Scientist: The target is a VapC family toxin of a type II toxin-antitoxin system, from Phyllobacteriaceae.

Target sequence: MKGFLVDTSVLSQIAPGRVSDAAAQWFRDNDGSLYLPVVALSEIRQGVARLERMGASRKAETLSLWFEETMAAFSDFLVPISARIALEAGALSDRANAIGKNPGYADILIAATALVSEMPVATRNLRHFKPLGIACLDPLSNVS

Starting nanobody, numbered sequentially: EVQLVESGGGLVQAGGSLRLSCVASGITIEDDSMAWYRQPPGNERDWVATIVEEHTNYADSVKGRFTVSRDNAKNTLYLQMNSLEPEDTATYYCWDGDSNIWGQGTLVTVSS

This is the structural model for those sequences.
């Protein structure tokens, strides 16, 4: 199995101040098989920028340092948006609209990345990806 | 006990067909994200096909030849494999994403 495409909702489970022991174990158990869509980088950077704007400078610095370390650790496992992924995102967006759903475009791009990369999405938000026909799991939903 | 049990593997000549079954017990698969994977000898496990609700997706290497389906009344996932090629030789695994459970696999051997 090539691995799992990890979205921001799962990656955030090992971010500073919210480390889940179960999530940390899942990341260790799947070391070398976890991929990040570049859209997740954008979402995390937005979080850092929001903290800076709100004046939470210490929290922003802590998150930013963690993010830099995370990007370095995943440097060979970042999945960019190719032309093929962009085309697939257009098709998936139309499929969602046709069934009355209006997912955020970040989720559309993650779904398209997963489809082209032939990996399931690891997400805390299964309801965002199931209607798009994307294989997905919540690594923390059924951890006992 | 939650289990996925694959069956239907075997030896088949190139150009032939096989239908794999994956029977689930202890869970209901109707609304689950389900997939088929395969592991060629000496290689990593590769994605083959996914079914979620009514939506199906296929790896490029099998598109047009393989069809994934499920029968909710029998709690069973299927993989219809047509126009088989020697490169399709692998152990085929059923996966339920919602429960993150794998079957033990069924071996498919395609001879030339």
């Amino acid at each position: 199995m090539k691995g799992f495409l990890v979205d921001t909702s799962v990656l955030s489970q090992i971010a500073p101040g919210r480390v889940s022991d179960a999530a940390a174990q899942w990341f260790r158990d799947n070391d070398g098989s976890l991929y990040l869509p570049v859209v997740a980088l954008s979402e995390i950077r937005q979080g850092v920028a929001r903290l800076e704007r709100m004046g939470a400078s210490r929290k922003a610095e802590t998150l930013s340092l963690w993010f830099e370390e995370t990007m370095a650790a995943f440097s060979d496992f970042l999945v960019p948006i190719s032309a093929r992924i962009a085309l697939e995102a257009g098709a998936l967006s139309d499929r969602a609209n046709a069934i009355g759903k209006n997912p955020g475009y970040a989720d559309i791009l993650i779904a398209a990345t997963a489809l082209v990369s032939e990996m399931p999405v690891a997400t805390r938000n299964l309801r965002h990806f199931k209607p798009l026909g994307i294989a997905c799991l919540d690594p923390l939903s059924n951890v006992s | 006990e939650v289990q996925l049990v694959e069956s239907g593997g075997g030896l088949v000549q190139a150009g032939g067909s096989l239908r794999l079954s994956c029977v689930a017990s202890g869970i209901t698969i109707e609304d689950d994200s389900m997939a088929w994977y395969r592991q060629p000898p000496g290689n990593e496990r590769d994605w083959v096909a996914t079914i979620v609700e009514e939506h199906t997706n296929y790896a490029d290497s099998v598109k047009g030849r393989f069809t994934v389906s499920r029968d909710n009344a029998k709690n069973t996932l299927y993989l219809q494999m047509n126009s088989l090629e020697p490169e399709d030789t692998a152990t085929y695994y059923c996966w339920d994403g919602d429960s993150n459970i794998w079957g033990q696999g069924t071996l498919v051997t395609v001879s030339s």

All structures and binding effects here are computed, not measured.

Scientist: Quick check on the binder swaps Glu53Leu in CDR2, with Gly97Tyr and Asp98Thr in CDR3: predicted gain, loss or wash?

Colleague: Loss. Neither the starting design, our baseline, nor this candidate has a reliable pose, so contacts can't explain it.

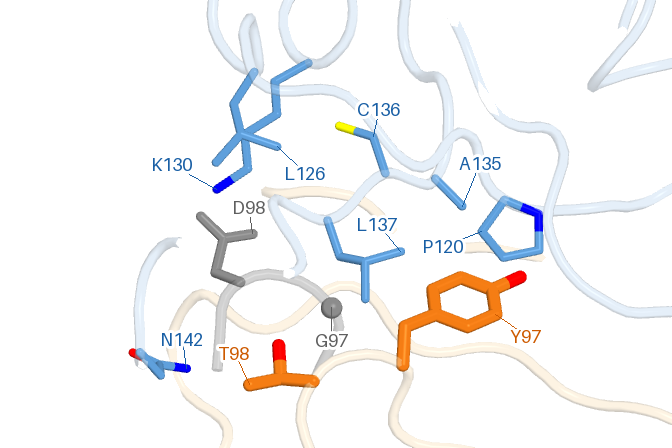
Gly97Tyr and Asp98Thr near target Lys130 and Cys136, with old side chains gray, new ones orange and target residues blue. Dashes in these pictures mark polar contacts in a single prediction; some don't hold up in repeat predictions, and the text doesn't count them.

Scientist: How does Asp32Asn in CDR1, with Glu54Lys and His55Phe in CDR2, fare against the baseline?

Colleague: About equally in the predictions, so the baseline stays. A pose does emerge, though: binder Phe55 rests on target Arg95, Ile99 and Gly133, Asn32 grazes target Lys130, and Lys54 finds no lasting partner.

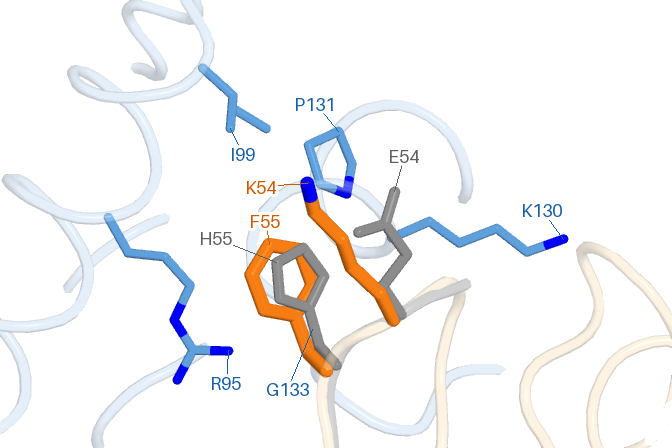
His55Phe and Glu54Lys with target Arg95, Ile99 and Lys130.

Scientist: Predict the consequence of Thr50Pro in CDR2, with Trp95Arg and Asn100Met in CDR3.

Colleague: Probably weaker engagement. There is no trustworthy pose to interpret, though proline generally suits a beta strand poorly.

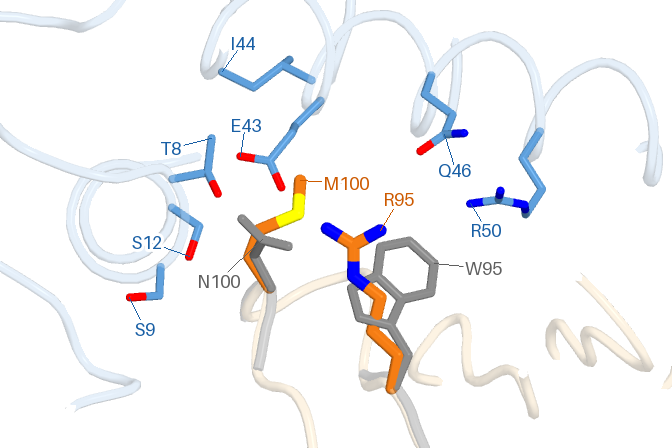
Asn100Met and Trp95Arg near target Glu43 and Gln46, with the old binder laid onto the new pose.

Scientist: Are Ser33Tyr in CDR1, Ala59Tyr in CDR2 and Asp98Phe a predicted improvement?

Colleague: No, a step backward. Even with these added aromatic rings, the binder's placement remains uncertain.

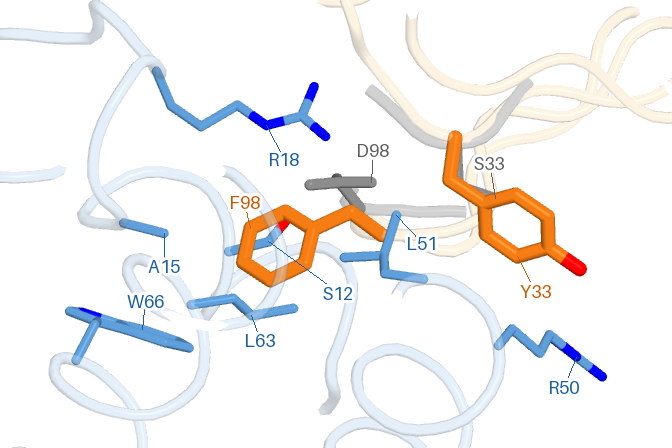
Asp98Phe and Ser33Tyr near target Arg50 and Trp66, with the old binder laid onto the new pose.

Scientist: Do Glu53Arg and Asn57Asp in CDR2, with Ser99Gly in CDR3, gain affinity?

Colleague: No, predicted affinity falls. These swaps rearrange charge and loosen a loop, but leave no dependable contacts to read.

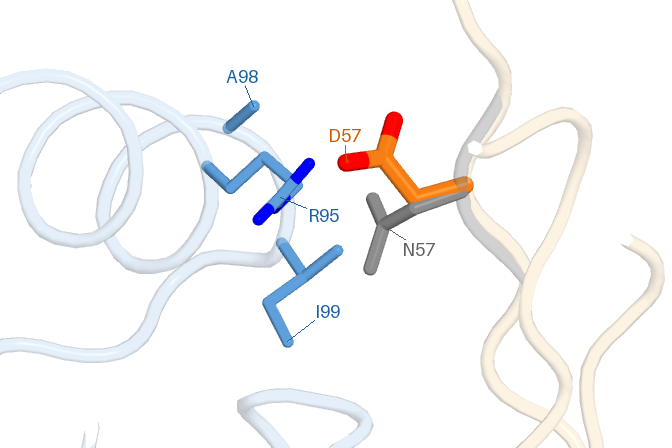
Asn57Asp near target Arg95 and Ile99, with the old binder laid onto the new pose.

Scientist: Describe binding with Asp31Tyr and Ser33Leu in CDR1, plus Thr50Tyr.

Colleague: It is modelled as weaker than the baseline's. The side chains are larger and more hydrophobic, but the pose is unresolved, and so is the cause.

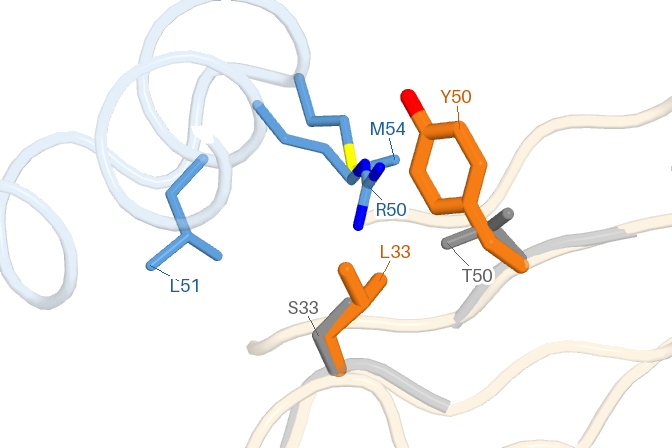
Ser33Leu and Thr50Tyr near target Leu51 and Met54, with the old binder laid onto the new pose.

Scientist: Asp32Leu, Ser33Ala and Asp98Asn: gain, loss or wash?

Colleague: A predicted loss. Removing these negative charges and the serine hydroxyl yields no convincing pose.

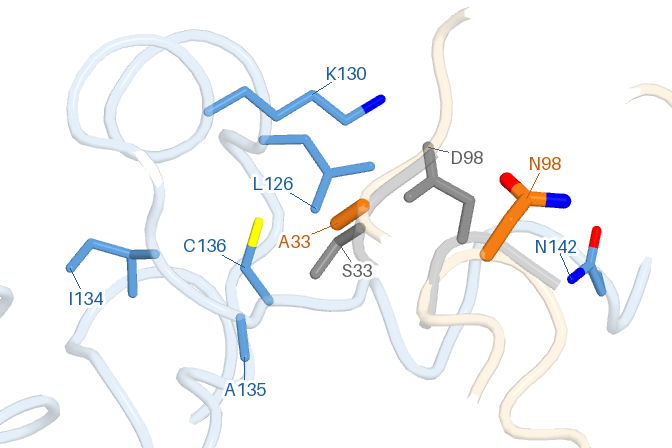
Asp98Asn and Ser33Ala near target Lys130 and Cys136.

Scientist: How does Thr50Val with Asp98Leu fare?

Colleague: Worse, by prediction. Both trade polar groups for hydrocarbon, and again no credible pose shows why it matters.

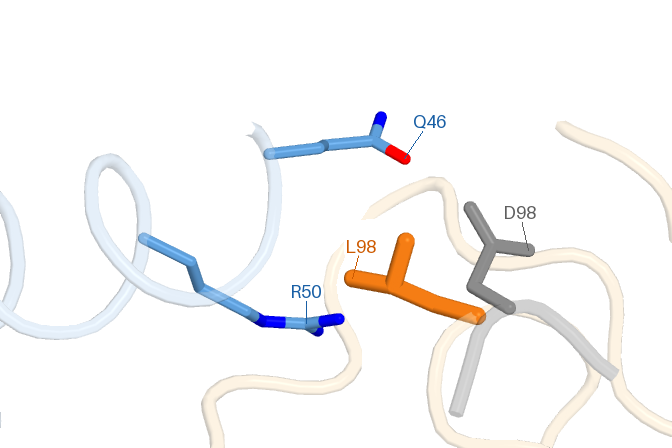
Asp98Leu near target Gln46 and Arg50, with the old binder laid onto the new pose.

Scientist: What do you predict for Asp32Asn and His55Phe on their own?

Colleague: Probably stronger engagement, and this becomes the baseline. Where the start had no clear pose, binder Phe55 lies against target Arg95, Ile99, Pro131 and Gly133, a nonpolar surface if we include the arginine's stem. Asn32 brushes target Lys130. The earlier candidate with this pair differed only by Glu54Lys, so that swap apparently cancelled the benefit, perhaps by bringing positive charge toward target Arg95 and Lys130.

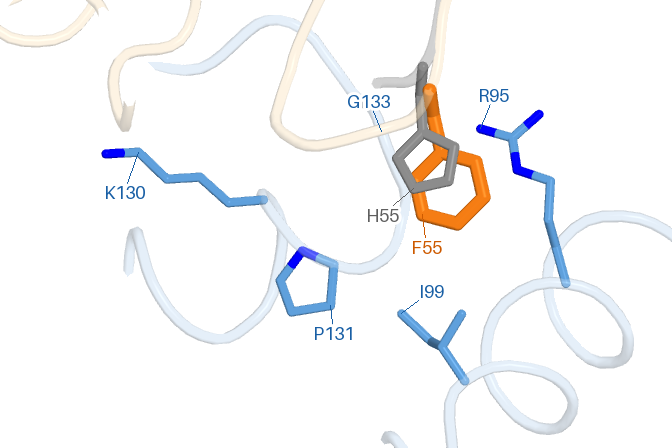
His55Phe with target Arg95, Ile99, Pro131 and Gly133.

Scientist: Is Ser33Tyr with Asp98Gln predicted to improve on that?

Colleague: No, it is a large step backward, and the pose is no longer reliable. In the baseline, binder Ser33 sits against target Cys136 and hydrogen-bonds to its backbone. Asp98 makes a salt bridge with target Lys130 and a backbone hydrogen bond to Ser141. Tyrosine may be too bulky for the serine's space, but the lost charge could also matter.

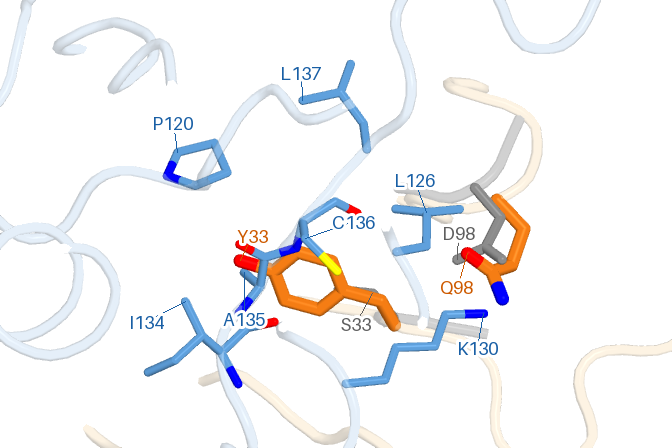
Ser33Tyr and Asp98Gln near target Lys130 and Cys136, with the variant laid onto the earlier design's pose.

Scientist: Do Ser33Ala, Thr50His and Asp98Gln raise affinity?

Colleague: Yes, predicted affinity improves, and all three carry forward. Binder Thr50 touched target Ala135; His50 also meets Ile134 and hydrogen-bonds to the Gly133 backbone. Ala33 gives up the bond to target Cys136 and rests on Ala135. Gln98 loses the salt bridge, only skimming target Leu126, Lys130 and Cys136. That bridge seems dispensable, which casts suspicion on Tyr33 in the previous candidate, though no swap is isolated.

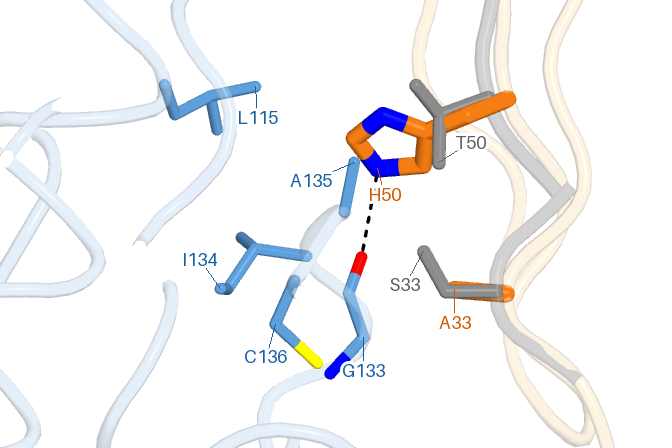
Thr50His and Ser33Ala with target Gly133, Ile134, Ala135 and Cys136.

Scientist: Describe binding with His50Thr, Val52Gly and Glu53Gly, all in CDR2.

Colleague: It is modelled as far tighter, giving a new baseline. Restored Thr50 loses histidine's hydrogen bond but lies along target Gly133, Ile134 and Ala135. Binder Val52 pressed on target Lys130, Gly133 and Ile134, and Glu53 on Lys130; the glycines make only glancing contact with that loop. Meanwhile binder Asn57 gains a hydrogen bond to the target Leu132 backbone, Phe55 shifts from Gly133 to Leu132, and Ala33 reaches Lys130. Trimming side chains plausibly lets CDR2 settle closer.

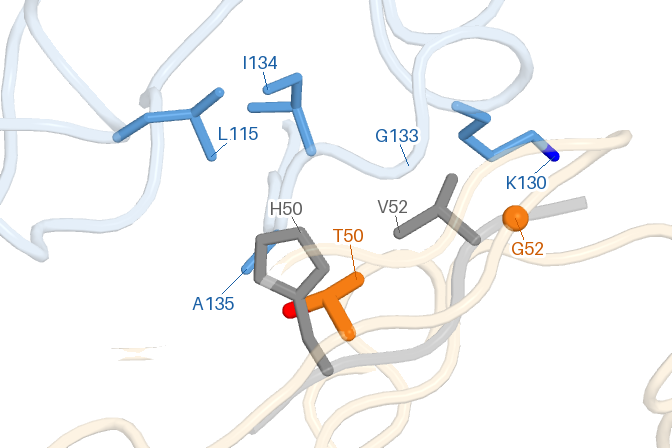
His50Thr and Val52Gly with target Lys130, Gly133, Ile134 and Ala135.

Scientist: Thr50Phe and Gly52Asp: gain, loss or wash?

Colleague: A large predicted loss, with a different pose. Both binder positions leave target Gly133. Phe50 lands on target Phe4, Pro120 and Leu137, while Asp52 forms a salt bridge with Lys130, touches Ala135 and hydrogen-bonds to the Cys136 backbone. Those contacts look attractive, but the larger side chains probably don't fit the previous arrangement.

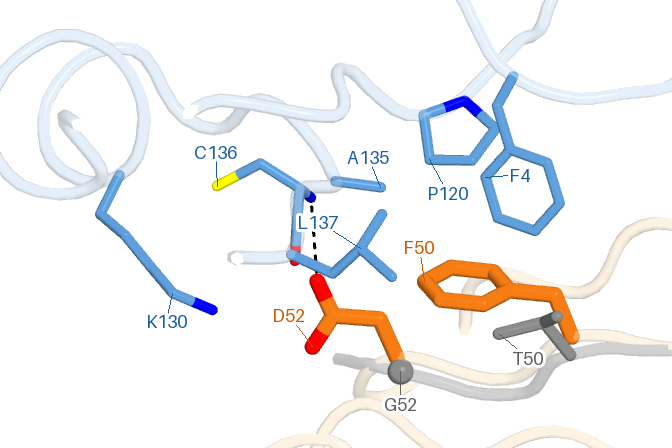
Thr50Phe and Gly52Asp near target Phe4, Pro120 and Lys130, with the old binder laid onto the new pose.

Scientist: How does Ile51Leu in CDR2 with Ser99Thr in CDR3 compare?

Colleague: It is predicted to fare about equally, so the baseline holds. Either residue at binder position 51 just grazes target Gly133, and Thr99 drops serine's faint contact with target Val143. Binder Asp60 also loses a backbone hydrogen bond to target Glu118. These conservative swaps seem peripheral.

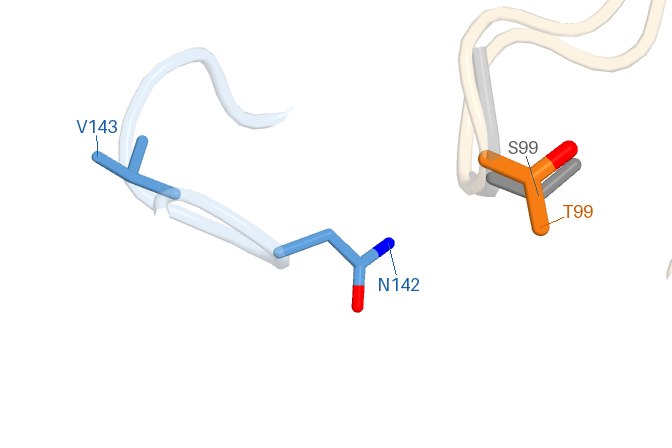
Ser99Thr with target Asn142 and Val143.

Scientist: Predict the consequence of Ala33Asp and Phe55Met.

Colleague: Probably much weaker engagement. Binder Met55 keeps phenylalanine's contacts with target Arg95, Ala96, Ile99 and Leu132, but loses Leu92. Asp33 still touches target Lys130, adding Ala135 and a hydrogen bond to the Cys136 backbone. Binder Asp31 and Asp60 lose their backbone hydrogen bonds to target Lys130 and Glu118, respectively. A flexible chain may fill the patch less well than a ring, or burying a carboxylate may be costly.

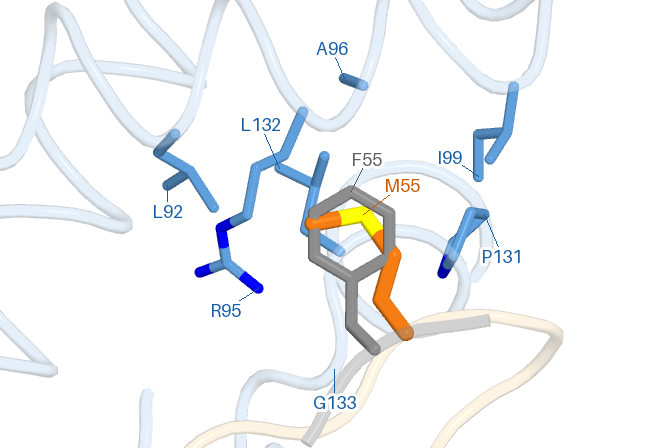
Phe55Met with target Leu92, Arg95, Ala96, Ile99 and Leu132.

Scientist: Is Met34Ile in CDR1 with Glu54Gly a predicted improvement?

Colleague: Yes, and it becomes the baseline. Binder position 34 has no consistent target contact before or after, and Gly54 gives up glutamate's contact with target Ile99. The gains appear nearby: binder Gly52 forms a backbone-to-backbone hydrogen bond with target Gly133, and Phe55 picks up Pro131. Glycine may let the turn fit better, although Ile34 could help from inside the fold.

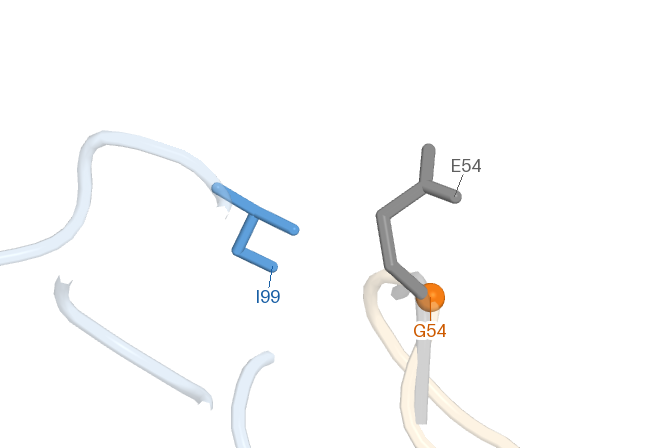
Glu54Gly with target Ile99.

Scientist: Do Gly53Leu, Asn57Ser and Gly97Tyr gain affinity?

Colleague: No, predicted affinity drops sharply, and no reliable pose remains. In the baseline, binder Gly53 skims target Lys130 and Pro131, and Gly97 skims Cys136 and Leu137. Asn57 rests on target Leu115 and hydrogen-bonds to the backbones of Leu132 and Gly133. Bulky replacements may crowd the glycine sites, and serine may be too short for those bonds.

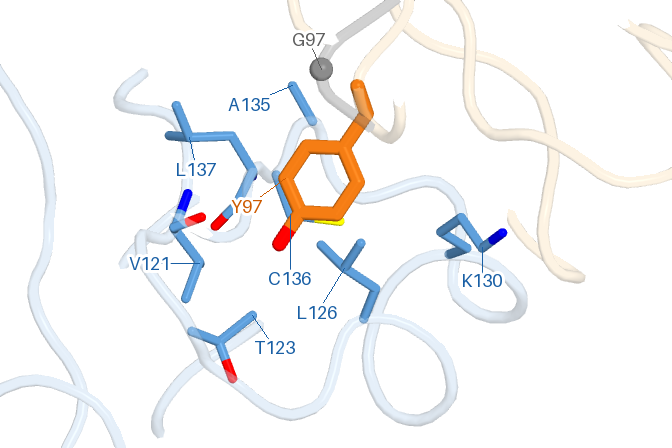
Gly97Tyr near target Leu126, Cys136 and Leu137, with the variant laid onto the earlier design's pose.

Scientist: Which design is best overall?

Colleague: The one carrying Asp32Asn, Ser33Ala, Met34Ile, Val52Gly, Glu53Gly, Glu54Gly, His55Phe and Asp98Gln. It is predicted to bind far better than the start, with a confidently modelled interface.

Final sequence: EVQLVESGGGLVQAGGSLRLSCVASGITIEDNAIAWYRQPPGNERDWVATIGGGFTNYADSVKGRFTVSRDNAKNTLYLQMNSLEPEDTATYYCWDGQSNIWGQGTLVTVSS

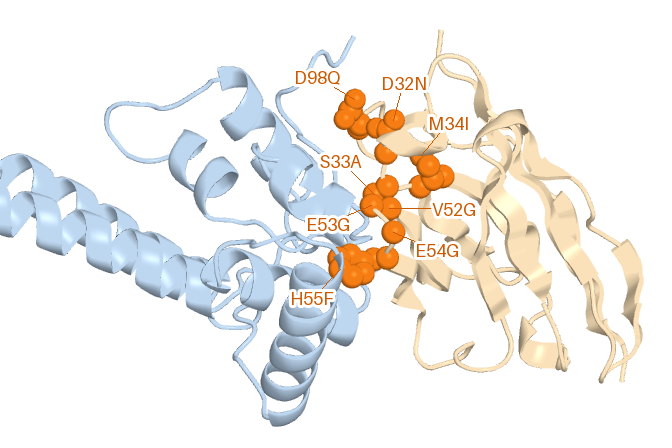
The whole final complex, with the target pale blue, the binder pale orange and side chains that differ from the start as orange spheres.

Scientist: What does this target want from a binder?

Colleague: The predictions favor a close fit along the target stretch from Lys130 to Leu137. Binder Phe55 supplies a ring for target Arg95, Ala96, Ile99, Pro131 and Leu132. Glycines at binder positions 52 to 54 appear to let the backbones meet, with compact Thr50 alongside and the Asn57 amide bonding to the target backbone. Around target Lys130, they favor small Ala33 and hydrogen bonds from neutral Asn32 and Gln98 and the Asp31 backbone.

Binder Trp95 covers target Pro120, Ala135 and Leu137. The framework contributes too: Trp47 meets target Leu115 and Glu118, Asp60 pairs with Arg84, and Tyr37, Arg45 and Trp102 contact Met1.

Most swaps came in groups, so the warnings are tentative. The predictions argue against lysine at binder position 54, bulk at 33, 52, 53 or 97, aspartate at 33, replacing Phe55 or Asn57, and chasing a salt bridge at the expense of the loop's fit.